User: The target is a RidA family protein from Pseudomonadota.

Target sequence: MSAKPPLSPARVVGNLVFTSGQLARGADGAIVAGGIEAQAKQVMANLAEVLADNGCTPADVVKVTAWLTDASYGAAFNAAYREVFGEPYPARSTVVSGLLAPDALIEVEAIALKP

Starting nanobody, numbered sequentially along the chain: EVQLVESGGGLVQAGGSLRLSCAASGSSFSAIISRWYRQAPGKQRELVASIVSEEYTSYVDSVKGRFTISRDNAENTLYLQMNSLKPEDTAVYYCWDFIAREGGEIYWGQGTQVTVSS

Reply: All structures and binding outcomes here are computed predictions, not measurements.

User: The binder's Gly104, in CDR3, only grazes target Pro58 and Val84. Would Gly104Arg be predicted to hold the target more firmly?

Reply: No, less firmly. No reliable bound structure emerges, possibly because a long, charged side chain is hard to fit where glycine has none. The starting sequence remains the working design.

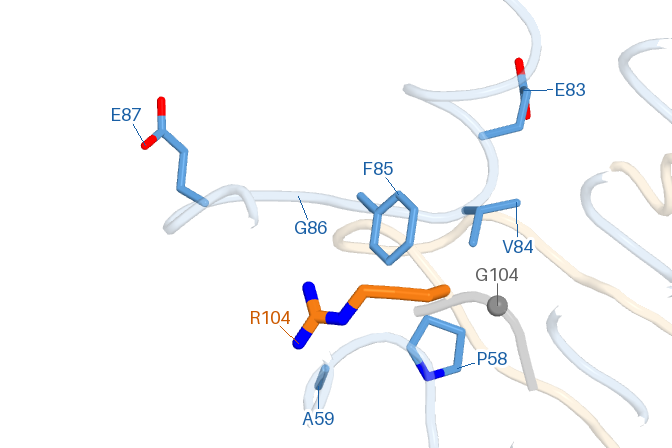
Gly104Arg near target Pro58, Ala59 and Glu83 through Glu87, with the old side chain gray, the new one orange and target residues blue. Only one of the repeated predictions is pictured each time, with dashes for its possible hydrogen bonds; only those that persist from model to model count as bonds in the text.

User: Ala100, also in CDR3, rests against target Glu83. How does Ala100Leu stack up against the working design on predicted binding?

Reply: Far behind it, with no dependable placement on the target. There may be room here for little more than a methyl group.

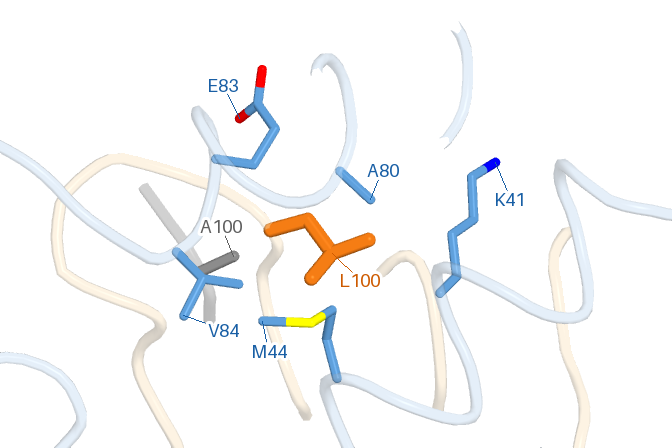
Ala100Leu with target Lys41, Met44, Ala80, Glu83 and Val84.

User: Ser53 in CDR2 hydrogen-bonds to target Lys41. Is Ser53Thr a predicted gain, loss or neutral change?

Reply: A large loss, and the complex becomes uncertain. Threonine keeps the hydroxyl, so its branch next to the backbone may be what disturbs the loop or the approach to the lysine.

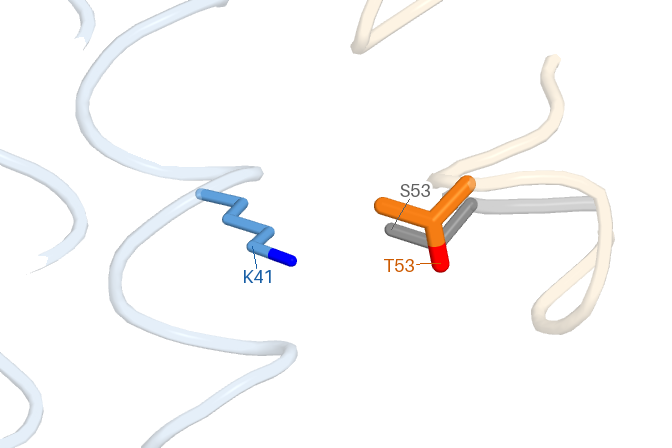
Ser53Thr beside target Lys41.

User: Phe98 in CDR3 lies against target Met44, Ala45, Ala48 and Val84. Would Phe98Val be a gain or a loss for modelled binding?

Reply: A heavy loss, leaving no trustworthy binding mode. Those helical residues form a nonpolar patch, and valine is probably too short to cover it.

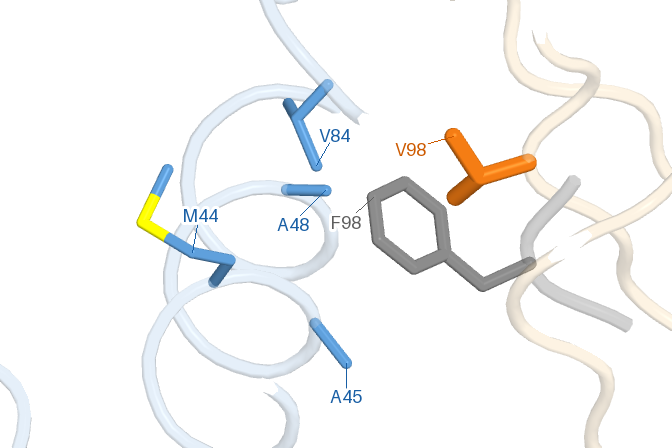
Phe98Val facing target Met44, Ala45, Ala48 and Val84.

User: Trp96, at the base of CDR3, just brushes target Ala45 and Glu49. What is the predicted effect of Trp96Tyr?

Reply: Strongly negative, with no convincing complex. Such light contacts don't explain that, though the larger ring may support neighboring binder residues.

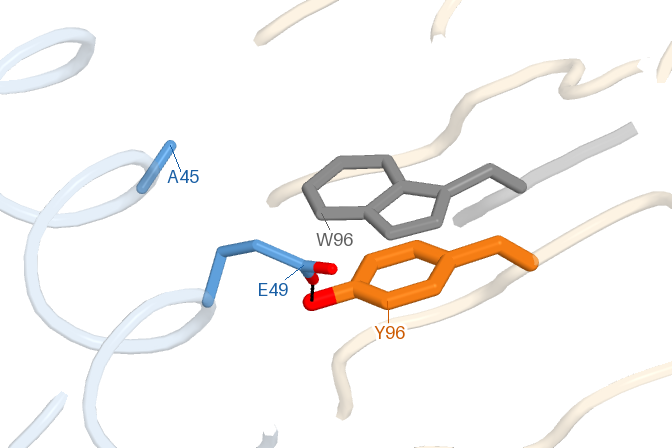
Trp96Tyr near target Ala45 and Glu49.

User: Back at Phe98, on its nonpolar patch, does Phe98Ile improve the predicted affinity?

Reply: No, it drops sharply, and the binder has no clear position. With both valine and isoleucine falling short, the patch seems to need the reach or flat face of the ring, beyond hydrophobicity alone.

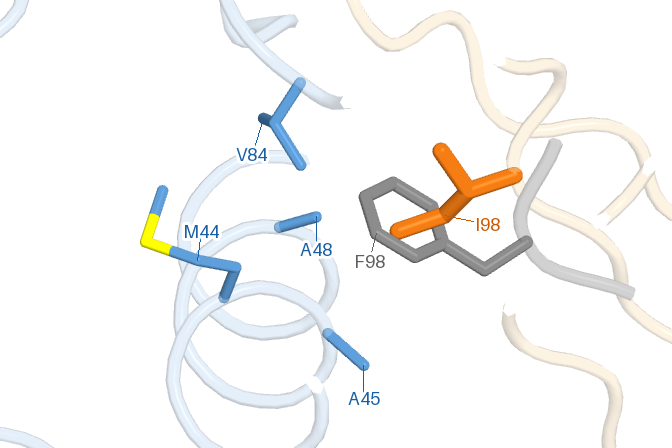
Phe98Ile facing target Met44, Ala45, Ala48 and Val84.

User: Ser50 in CDR2 makes marginal contact with target Ala27 and Gln42. Would Ser50Thr give a firmer predicted hold?

Reply: No, a much weaker one, without a reliable bound structure. The contacts offer no clear reason why one extra methyl costs so much.

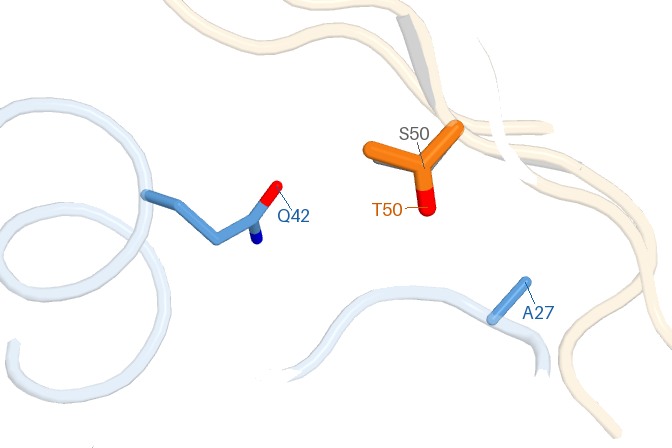
Ser50Thr laid onto the working design's pose, near target Ala27 and Gln42.

User: Arg35 in CDR1 hydrogen-bonds to target Asn46 and forms a salt bridge with Glu49, while Gly103 in CDR3 skims target Pro58, Ala59 and Val84. How does Arg35Asp/Gly103Ala compare in the predictions?

Reply: It falls far behind, and its placement is uncertain. Aspartate would put a negative charge opposite target Glu49, a plausible cause, but the two substitutions can't be judged separately.

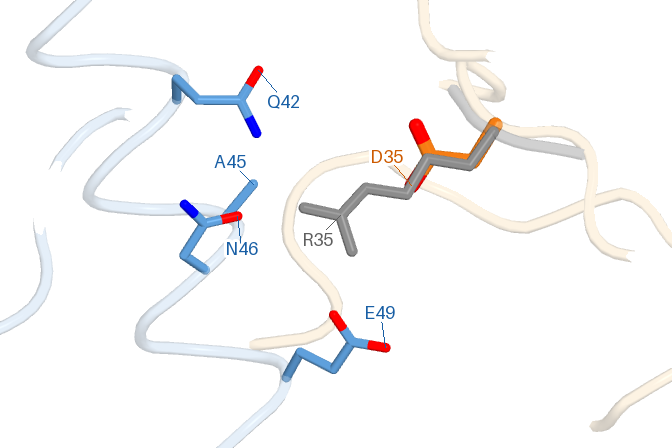
Arg35Asp laid onto the working design's pose, with target Gln42, Ala45, Asn46 and Glu49.

User: Tyr59 in CDR2 lightly touches target Ala27 and Asp28, and Arg101 in CDR3 makes a backbone-to-backbone hydrogen bond with target Glu83. Is Tyr59Arg/Arg101Leu a predicted gain, loss or neutral change?

Reply: A large loss, with no dependable complex. Leucine could in principle keep a backbone bond, so the contacts don't explain this or single out either substitution. The working design is still the starting sequence.

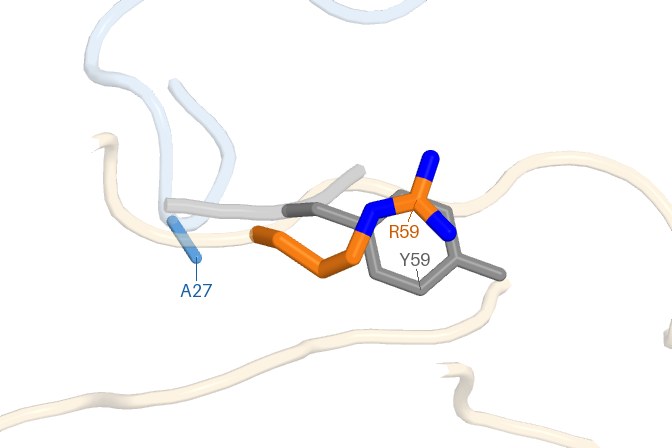
Tyr59Arg beside target Ala27.

User: Val52 in CDR2 sits against target Lys41. Would Val52Ile be a gain or a loss for computed binding?

Reply: A gain. Isoleucine keeps the contact with target Lys41 and also reaches Val32 and Ala38. Its extra carbon probably fills nonpolar space between the target's loop and helix while preserving valine's branched shape. Val52Ile joins the working design.

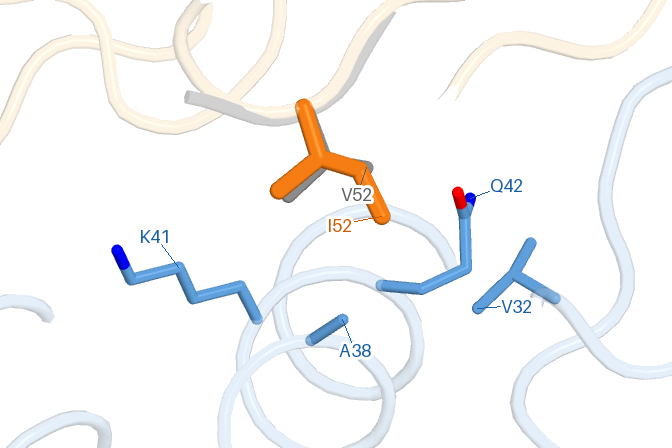
Val52Ile among target Val32, Ala38, Lys41 and Gln42.

User: On that background, Ala100 still lies against target Glu83. What is the predicted effect of Ala100Asp?

Reply: Strongly negative, with no convincing binding mode. Aspartate may repel the glutamate, but since neutral leucine also loses, limited room could account for both results.

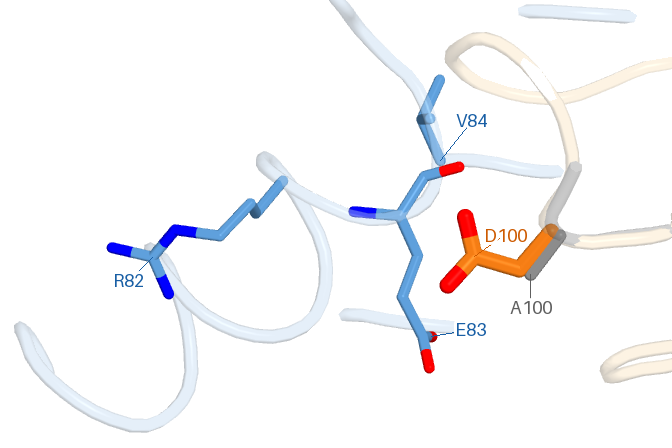
Ala100Asp laid onto the working design's pose, near target Arg82, Glu83 and Val84.

User: Returning to Ser53 and its hydrogen bond with target Lys41, does Ser53Asp improve the predicted affinity?

Reply: Yes, it improves. Aspartate nestles against target Lys41 and forms a salt bridge with it, and the binder's Gly104 gains a backbone hydrogen bond to target Glu83. The likely advantage is a complementary charge without threonine's branch next to the backbone. The working design now carries Val52Ile/Ser53Asp.

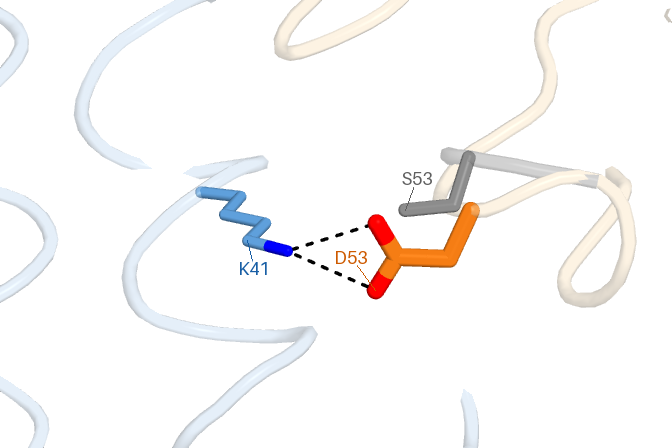
Ser53Asp beside target Lys41.

User: Gly104 now makes backbone hydrogen bonds with target Glu83 and Val84. Would Gly104Phe be expected to hold on more firmly?

Reply: No, far less firmly, and no reliable complex forms in the model. Together with the arginine result, this suggests that a bulky side chain keeps this stretch of backbone from lying close to the target.

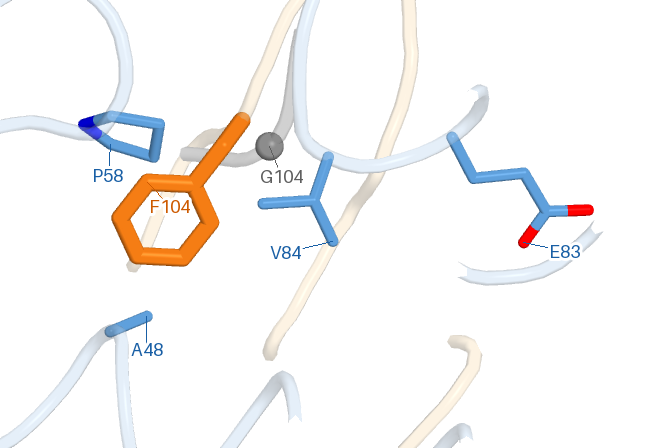
Gly104Phe with target Ala48, Pro58, Glu83 and Val84.

User: Ile33 in CDR1 contacts target Lys41, Gln42 and Ala45, and Ile52 contacts target Val32, Ala38 and Lys41. Where does Ile33Thr/Ile52Leu stand on predicted binding?

Reply: Far behind the working design, with no clear placement. Threonine brings a hydroxyl into a largely nonpolar contact, and leucine shifts the branch point outward. Either or both could spoil the fit.

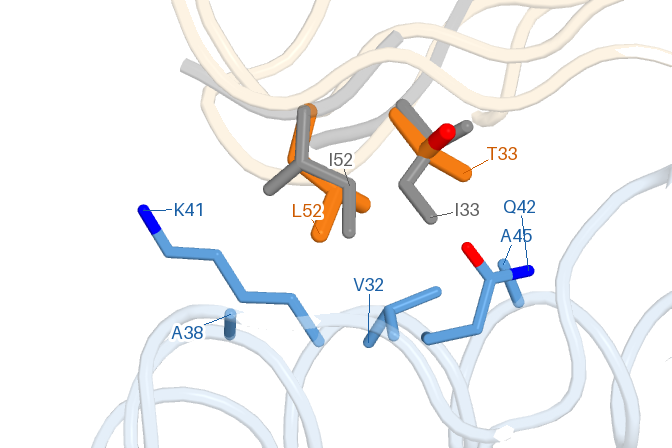
Ile33Thr/Ile52Leu with target Val32, Ala38, Lys41, Gln42 and Ala45.

User: Ile52 has those same partners, and Gly103 only brushes target Glu83 and Val84. Is Ile52Pro/Gly103Asp a predicted gain, loss or neutral change?

Reply: A large loss. Proline merely grazes target Lys41 and Gln42, and Asp103 finds no lasting partner. The binder's Ile32 picks up contact with target Glu83, while Gly104 loses its backbone bond to that residue. Lost packing at position 52 is a likely factor, though an acid near target Glu83 may also hurt.

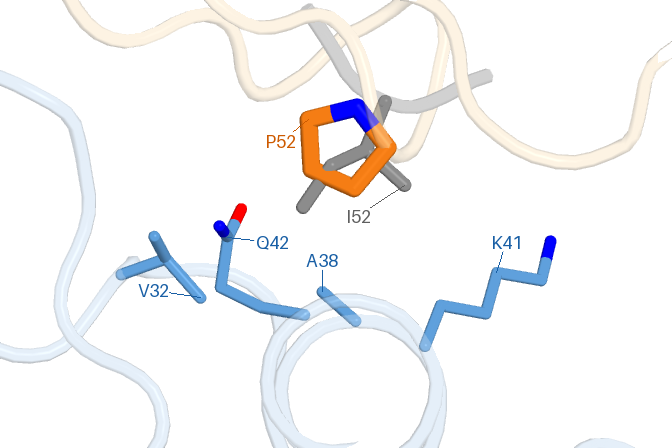
Ile52Pro among target Val32, Ala38, Lys41 and Gln42.

User: With Ile33 against target Lys41, Gln42 and Ala45, and Gly103 hardly engaging target Glu83 and Val84, would Ile33Val/Gly103Asn be a predicted gain or loss?

Reply: A gain. Val33 keeps target Lys41 and Ala45 but gives up Gln42. Asn103 settles against target Ala59 and Phe85 and hydrogen-bonds to the backbone of Gly86, although the binder's Gly104 loses its bond to Glu83. The neutral amide's new contacts may outweigh those losses, but neither substitution appears alone, so the credit belongs to the pair. Both are kept.

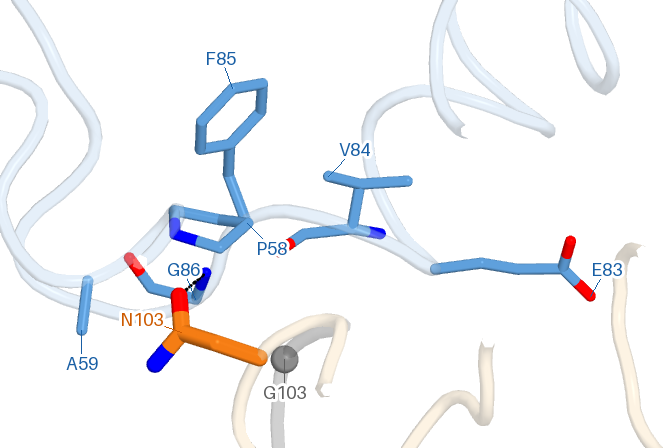
Gly103Asn with target Pro58, Ala59, Glu83, Val84, Phe85 and Gly86.

User: Which design is best overall?

Reply: The one carrying Ile33Val/Val52Ile/Ser53Asp/Gly103Asn. It is predicted to bind far better than the starting nanobody, and its interface is modelled with confidence.

Its sequence is: EVQLVESGGGLVQAGGSLRLSCAASGSSFSAIVSRWYRQAPGKQRELVASIIDEEYTSYVDSVKGRFTISRDNAENTLYLQMNSLKPEDTAVYYCWDFIARENGEIYWGQGTQVTVSS

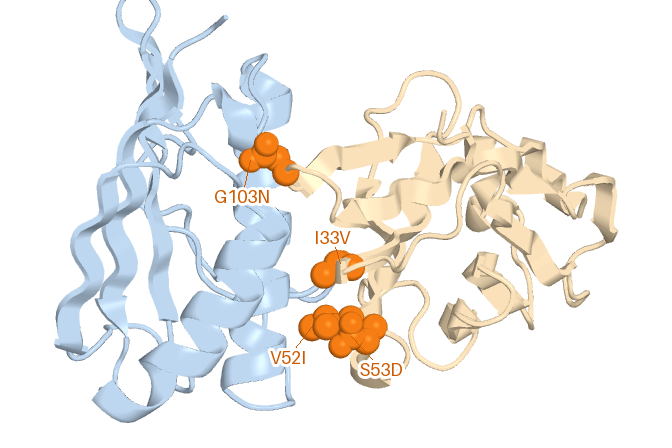
The whole final complex, with the target pale blue, the binder pale orange and side chains that differ from the start as orange spheres.

User: What does this target want from a binder?

Reply: The predictions favor close, well-matched contact along the target helix running from Ala38 to Glu49. Near one end, target Lys41 is best served by the binder's Asp53 for its charge and by Ile52 and Val33 for nonpolar packing, with Ile52 also reaching target Val32 and Ala38. In the middle, the binder's aromatic Phe98 covers target Met44, Ala45, Ala48 and Val84. Farther along, the binder's Arg35 pairs with target Glu49 and Asn46, and framework Tyr37 adds a hydrogen bond to Glu49.

Beside target Glu83 and Val84, the predictions favor keeping the binder's Ala100 and Gly104 small, while a neutral amide at position 103 can reach the backbone of target Gly86. The target's loops supply further contacts, whose individual worth is untested: binder Tyr56 lies on Ala33 and Gly34, Ser58 bonds to the Ala27 backbone, and Lys64 pairs with Asp28.

The predictions disfavor larger side chains at binder positions 100 and 104, aliphatic replacements for Phe98, threonine at 50 or 53, and tyrosine in place of Trp96. Acids at 35 or 103, threonine at 33, leucine or proline at 52, arginine at 59 and leucine at 101 are also suspect, though each appears only in a losing pair.